Engineer: An arginine on a loop of the target, an SbsA Ig-like domain-containing protein from Prokaryotic dsDNA virus sp., lies against the strands of our 75-residue minibinder.

Target sequence: MIILDTNATQKIKFIPREYNADKVVITNEDTNTSVEYVGLTFTKEAYYLKTDITFSPVLKKGTFYVINVENSGESIYRDRIFCTDQTPPSSYTINEGEYIEHETTNEYIVL

Starting binder: SEIEFVPEDPEMTEEDLEEIFSKFSEEKLEKIIEELENNDENIHVPVKLKSGKEYLVAINNLDGDYVGKIVPKED

The two are predicted to dock like this:
Amino acid sequence: MIILDTNATQKIKFIPREYNADKVVITNEDTNTSVEYVGLTFTKEAYYLKTDITFSPVLKKGTFYVINVENSGESIYRDRIFCTDQTPPSSYTINEGEYIEHETTNEYIVL
Amino acid sequence: SEIEFVPEDPEMTEEDLEEIFSKFSEEKLEKIIEELENNDENIHVPVKLKSGKEYLVAINNLDGDYVGKIVPKED
């Protein structure tokens, strides 16, 4: 799950299946309406792909979205977004090297 | 459904890969597949090898195509 805030321009960083991308589709889960973003600059950083998106309209606090990243009509990454207006320094908690994990499940169960 | 694992580290040995796979029981894989059938999220599983090498297994479902990329965990 990606955590974003209500700022207009925000960075998305993810591990895609492929590194060529030409579109991002953001779907509001409450309204089932979608906005397409094209002409974005994607940068590969190791095994990640990243882009800045200027959201128009801005994301609504307390709302879940689906992000779908595409290349030539094929999906290369899909995830869920939660928007909050309180971006606690999540980087503050995460920058401590704490693993909250990128999952919302029981990752701490021993393998 | 079956997860296709894709190693992305050219320095990974067969022994490293076998050690990673030993962390995934059949029961755990079935639970991962079941979870991915029901949502649009990604599952990231960190794995630390005996050597101290660290990997991230990034697993998702795109339209019934289950892929687990195995990448070096960033420092």

Analyst: Every structure and effect on binding discussed here comes from computational prediction, with no laboratory measurement behind it. Each variant is built on and compared with the incumbent, the best design so far.

Engineer: Binder loop residue P10 grazes target Y47. Is P10M deleterious to binding?

Analyst: No, it is predicted to be neutral, so the start remains the incumbent. The pose shifts and methionine finds no lasting partner, suggesting that proline's light touch contributes little.

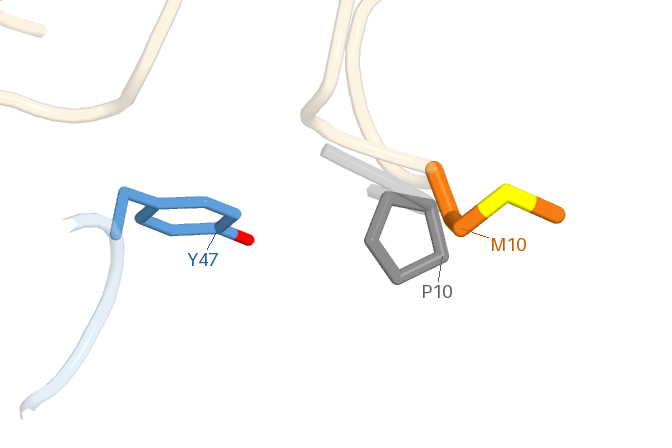
Binder mutation P10M beside target Y47, with the old side chain gray, the new one orange and target residues blue. These views use one predicted model apiece and draw its polar contacts as dashes; a bond that most other predictions lack is treated as absent in the text.

Engineer: K23, in the binder's first helix, has no stable target contact. Is binding gained or reduced with K23R?

Analyst: Neither; predicted binding is about the same. The pose moves, but arginine keeps the positive charge and likewise stays unengaged.

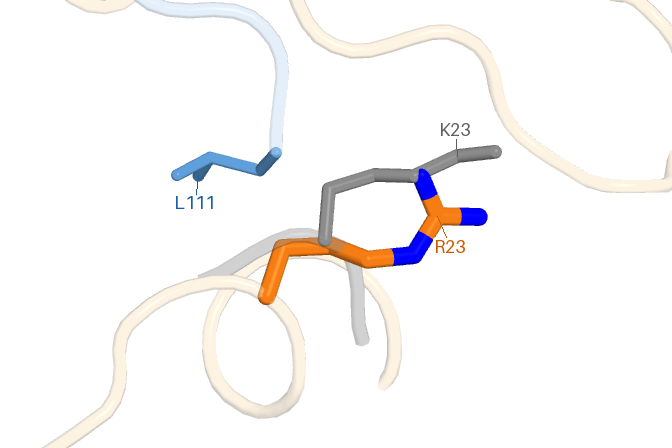
K23R, shown with target L111.

Engineer: Binder loop residue K73 also lacks a steady partner. Estimate whether K73M improves, impairs or maintains binding.

Analyst: It likely maintains it, by prediction. Methionine stays free. Elsewhere, binder P46 meets target Y108 and binder N61's backbone hydrogen-bonds to target R78, while binder E74 nears the like-charged target E45. These effects may cancel.

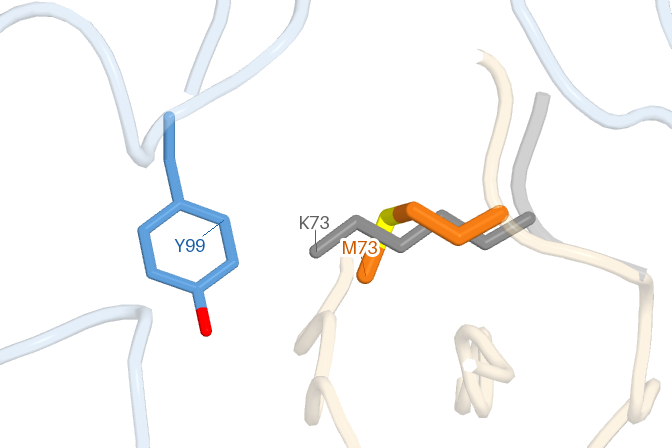
K73M, shown with target Y99.

Engineer: Back at binder P10, which brushes target Y47, is P10L deleterious?

Analyst: No, it is modelled as neutral. Leucine makes no stable contact. In the shifted pose, binder K69 stops resting on target I15 and binder E74 approaches target E45. Like methionine, leucine seems to find nothing to grip here.

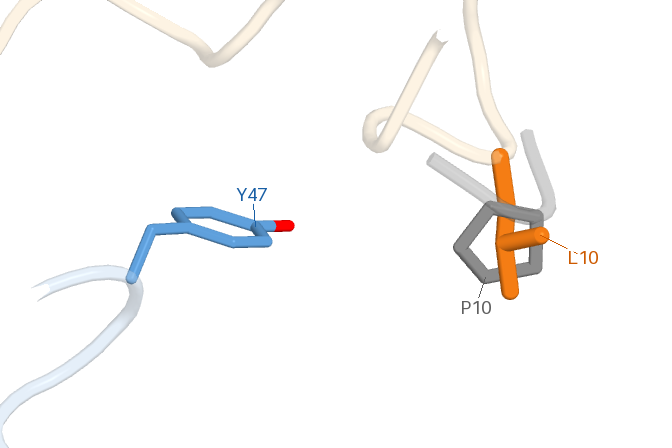
P10L, shown with target Y47.

Engineer: N60, on the binder's third strand, hydrogen-bonds to target R17 through backbone and side chain. Is binding gained or reduced with N60E?

Analyst: Greatly reduced, the prediction says, so asparagine stays. No reliable pose emerges, leaving no contacts to interpret. An acid near arginine looks attractive, but the longer, charged side chain may fit poorly or be costly to strip of water.

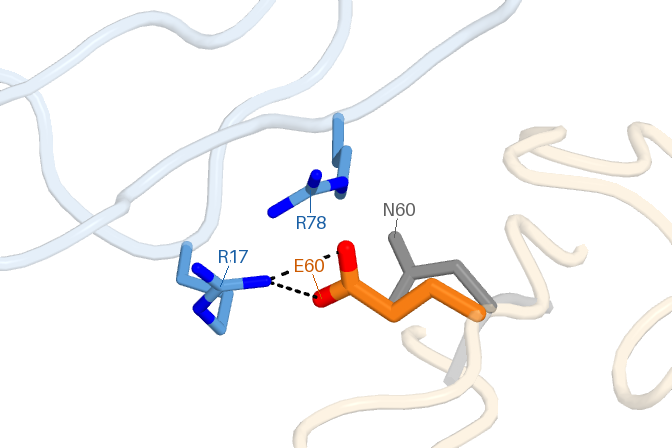
N60E, shown with target R17 and R78.

Engineer: V67, on the binder's fourth strand, rests against target R17. What is your estimate for V67D?

Analyst: It is expected to impair binding. Aspartate forms a salt bridge with that arginine, but the pose shifts, and binder N60 and D65 lose hydrogen bonding to it. New contacts, including a bridge from binder D40 to target R78, do not make up the difference. Arginine also offers surface for nonpolar packing, which valine probably uses better.

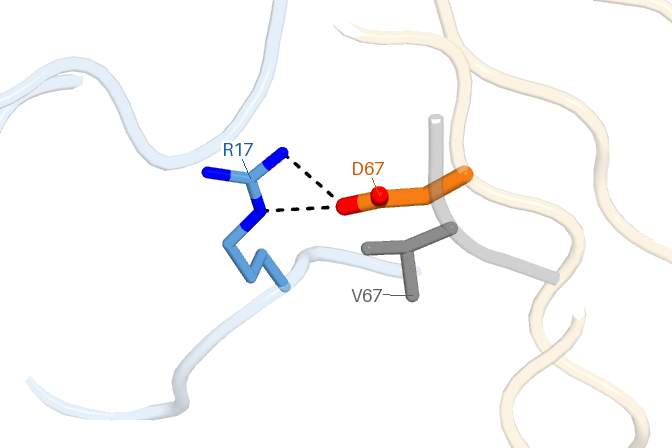
V67D, shown with target R17.

Engineer: Binder loop residue E74 just reaches target A46. Is E74Q deleterious?

Analyst: No, the computed effect is neutral. Glutamine settles against that alanine as the pose adjusts, but so small a contact probably adds little.

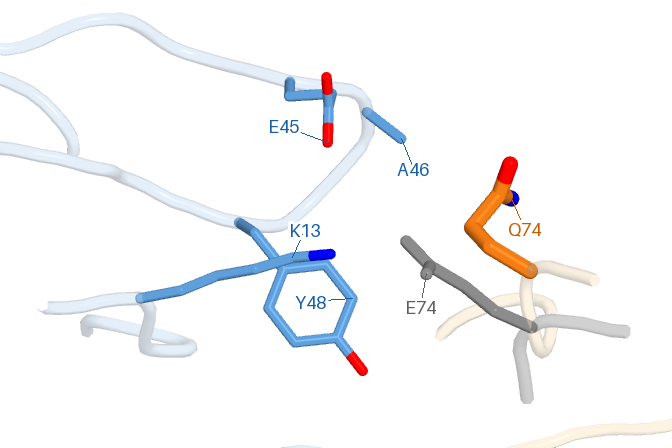
E74Q, shown with target K13, E45, A46 and Y48.

Engineer: Binder loop residue N42 lies against target Y77 and hydrogen-bonds to the backbone of target R78. Is binding gained or reduced with N42Y?

Analyst: Reduced, in the model. Tyrosine contacts target Y77 and D79, with hydrogen bonds to target D79 and the backbone of target I15. The binder shifts, however, so accommodating the bulky ring may cost more than those contacts return.

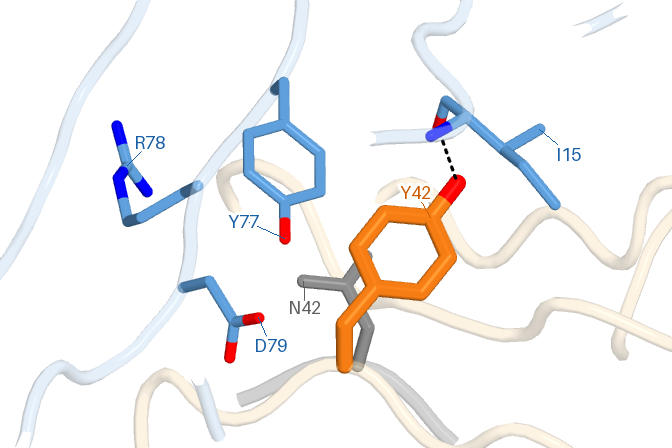
N42Y, shown with target I15, Y77, R78 and D79.

Engineer: E54, on the binder's third strand, makes no lasting target contact. Estimate the effect of E54I.

Analyst: Predicted binding is maintained, and the start is still the incumbent. Isoleucine generally suits strands, but even with a shifted pose it does not engage the target.

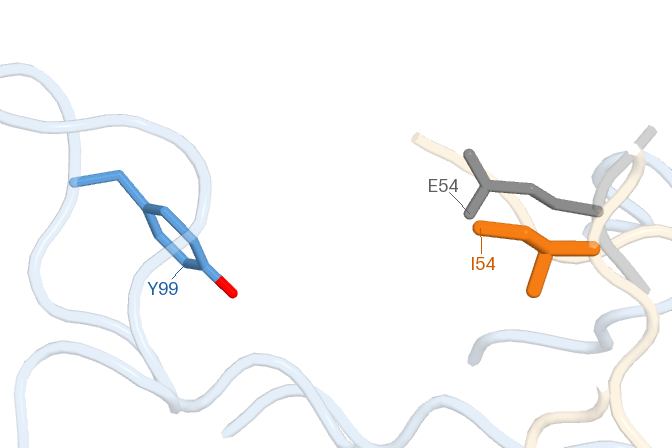
E54I, shown with target Y99.

Engineer: N39, in the binder's second helix, has no regular target partner either. Is N39T deleterious?

Analyst: No; it is predicted to be advantageous, and this variant becomes the incumbent. Threonine makes no stable contact itself, but neighbouring binder D40 gains a backbone-to-backbone hydrogen bond with target D79, while nearing the like-charged target E29. The benefit may come indirectly, through how the adjoining loop sits.

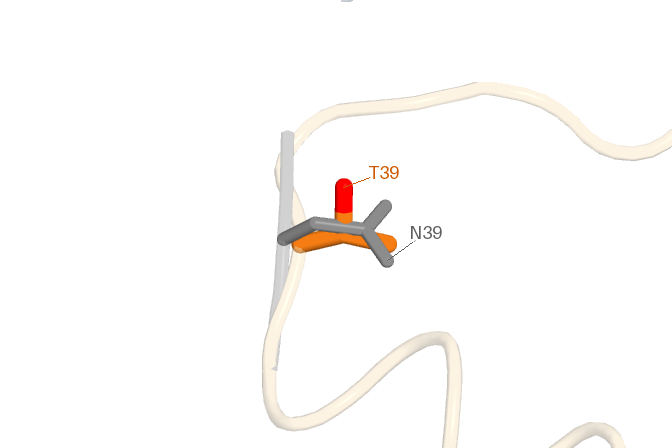
N39T, with the old binder laid onto the new pose and no target residue close enough to draw.

Engineer: Besides those contacts, binder D40 leans on target V66 and R78. Binder N42 touches target Y77 and D79 and hydrogen-bonds with target R78 and D79. Is binding gained or reduced with D40G and N42S together?

Analyst: Gained, by prediction, and both join N39T in the incumbent. Glycine only skims target R78, D79 and R80. Serine keeps the contact with target Y77 and bonds to target D79 through both backbone and side chain. As the pose shifts, binder N60 leaves target R17 for target Y77 and the R78 backbone. Removing charge repulsion and fitting a smaller polar group could both help, but neither mutation can be credited alone.

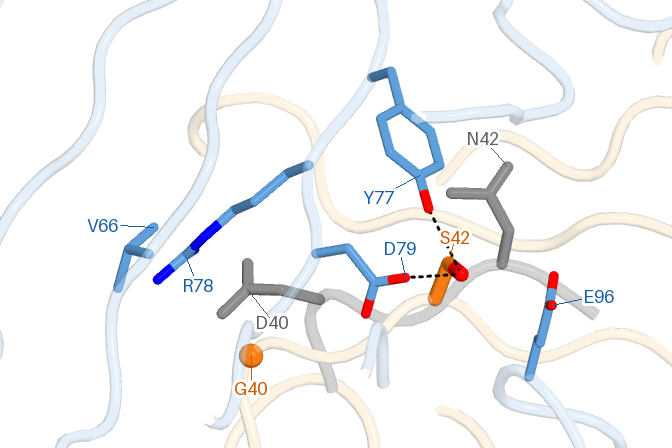
D40G and N42S, shown with target V66, Y77, R78, D79 and E96.

Engineer: K69, on the binder's fourth strand, lies along target I15 and R17, hydrogen-bonding to the target's P16 and R17 backbone and to its Y19. Estimate whether K69L improves, impairs or maintains binding.

Analyst: It is predicted to impair binding severely, and the binder cannot be placed with confidence. Leucine's side chain donates no hydrogen bonds, so losing lysine's amino group is a plausible cause.

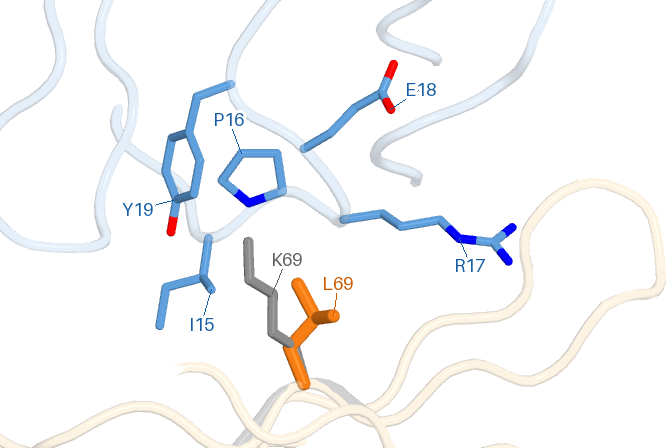
K69L laid onto the earlier design's pose, with target I15 through Y19.

Engineer: With binder K69 still bonded to that target loop, is K69D deleterious?

Analyst: Yes, deleterious in the prediction. Aspartate scarcely reaches target P16 and R17, and binder N60 loses target Y77 and R78, although binder K28 gains a salt bridge with target E101. A short acid probably cannot replace a long donor facing backbone carbonyls.

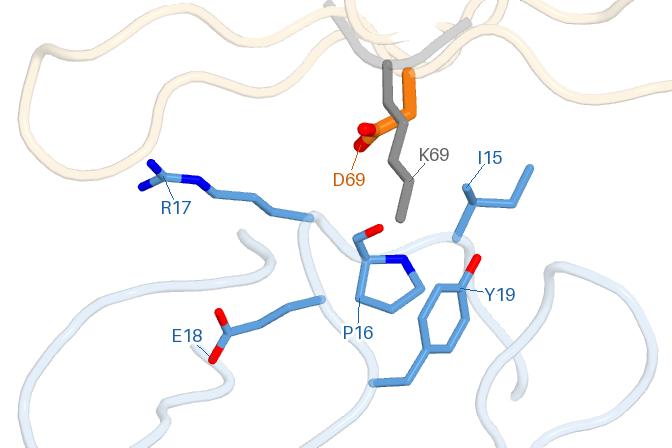
K69D, shown with target I15 through Y19.

Engineer: Binder loop residue E8 rests on target Y47, and binder K69 holds the same target loop. Is binding gained or reduced with E8L plus K69L?

Analyst: Reduced, as computed, so the incumbent stands. In a shifted pose, binder L8 still meets target Y47, while binder L69 touches target I15, P16 and R17 without hydrogen bonds. The drop is milder than with K69L alone, but packing apparently does not replace lysine's polar tip.

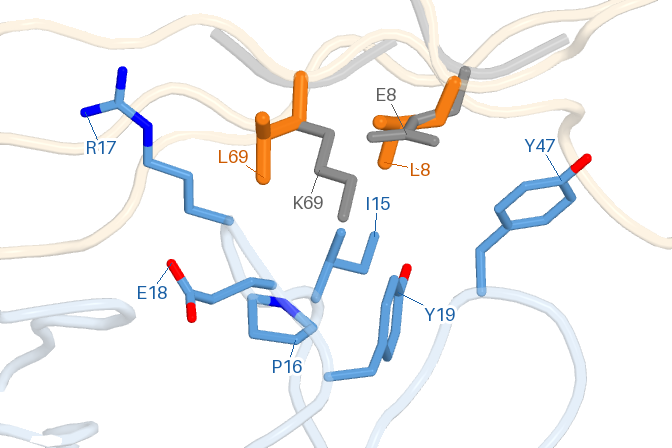
E8L and K69L, shown with target I15 through Y19 and Y47.

Engineer: F21, in the binder's first helix, has no persistent target contact. What is your estimate for F21K?

Analyst: It is expected to improve binding, and it is carried into the new incumbent. Lysine does not engage the target either, but the pose shifts and binder E8 gains packing against target Y19 and a salt bridge with target K44. Hydrogen bonds from binder N60 to target R78 and binder K69 to target Y19 disappear. The contacts do not explain how this mutation causes the rearrangement.

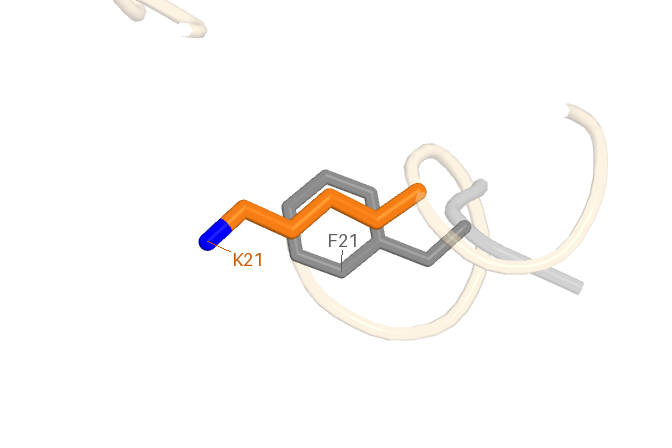
F21K, with no target residue close enough to draw.

Engineer: L62, on the binder's third strand, nestles among target R17, S75, I76 and Y77. Is L62Y deleterious?

Analyst: Yes, strongly so in the model. Tyrosine hydrogen-bonds to the backbone of target I15, and the pose moves. Binder E41 and D65 gain salt bridges, but those from binder E4 to target R17 and binder E8 to target K44 break. The ring is probably too large for the space leucine fills.

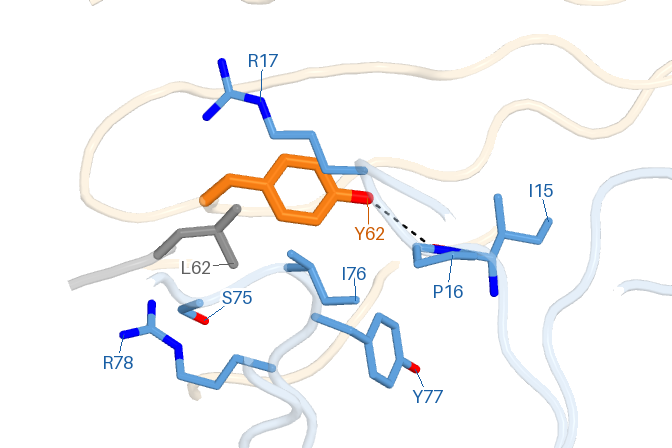
L62Y, shown with target I15 through R17 and S75 through R78.

Engineer: In this incumbent, binder K69 touches target I15 and R17 and bonds to the target's P16 and R17 backbone. Is binding gained or reduced with K69L here?

Analyst: Predicted binding is reduced. Leucine touches the same loop without bonding to it. Despite some new contacts in the shifted pose, binder E8 loses its bridge to target K44 and binder V67 leaves target R17. Lysine thus seems useful even without its bond to target Y19.

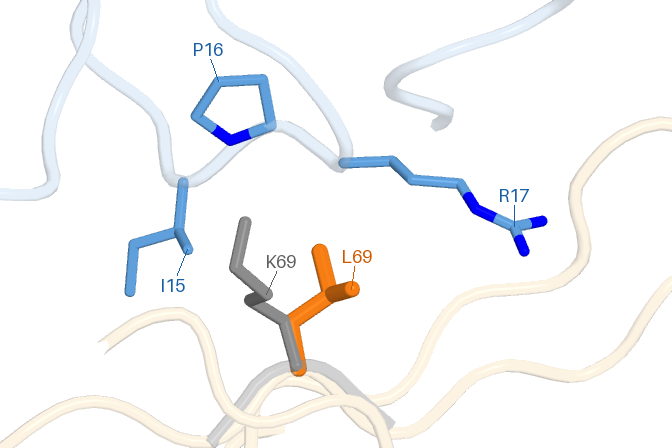
K69L, with the old binder laid onto the new pose beside target I15, P16 and R17.

Engineer: V6, on the binder's first strand, lightly brushes target R17. Estimate the effect of V6E.

Analyst: It likely maintains binding, according to the model, and is not kept. Glutamate packs against that arginine and forms a salt bridge. As the pose shifts, though, binder E8 loses its bridge to target K44 and binder K69 loses target I15 and P16, so gain and loss may balance.

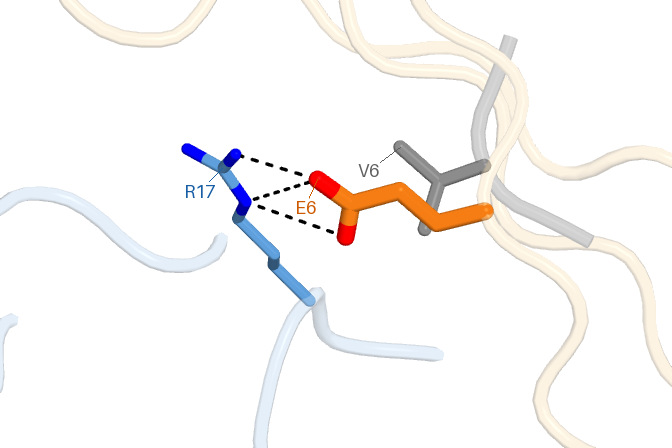
V6E, shown with target R17.

Engineer: Binder E54 still has no steady partner on the target. Is E54K deleterious?

Analyst: No, it is predicted to be neutral, leaving the incumbent in place. Lysine stays unengaged, which may be why the charge reversal matters little. Binder K28 gains a hydrogen bond to the backbone of target L111 without evident benefit.

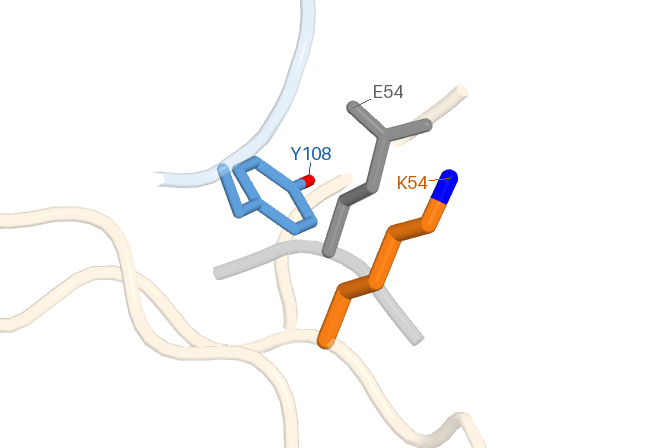
E54K, shown with target Y108.

Engineer: Which design is best overall?

Analyst: The one carrying F21K, N39T, D40G and N42S. Its predicted binding is far better than the start's, and its interface is modelled with confidence.

Final binder: SEIEFVPEDPEMTEEDLEEIKSKFSEEKLEKIIEELENTGESIHVPVKLKSGKEYLVAINNLDGDYVGKIVPKED

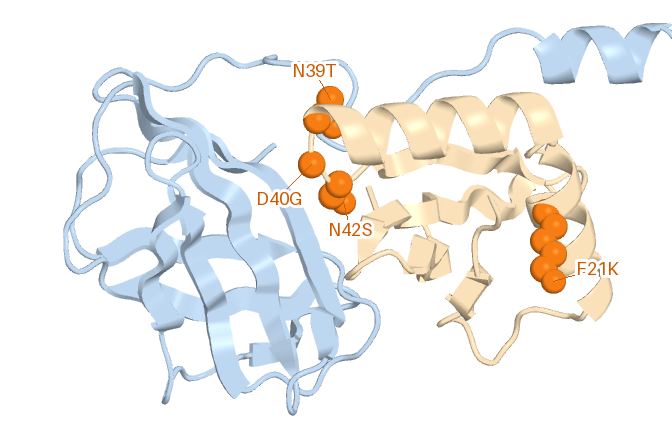
The whole final complex, with the target pale blue, the binder pale orange and side chains that differ from the start as orange spheres.

Engineer: What does this target want from a binder?

Analyst: The predictions favor binder strands that cover target I15, R17 and Y77. On the binder, they prefer lysine at 69 to reach the target loop's backbone, leucine at 62 and valine at 67 for compact nonpolar packing, and neutral asparagine at 60. Around that core, binder H44, A58 and V71 cover target I15, and binder E8, V71 and P72 meet target Y47. Binder E4 and E8 supply acids for target R17 and K44, respectively.

Near the target strand running from Y77 to R80, the predictions favor small binder residues, glycine at 40 and serine at 42, taken as a pair. Threonine at binder position 39 and lysine at 21 appear to help indirectly. The predictions disfavor tyrosine at binder positions 42 and 62, acids at 60, 67 and 69, and leucine at 69, even where the replacement offers a new hydrogen bond or salt bridge.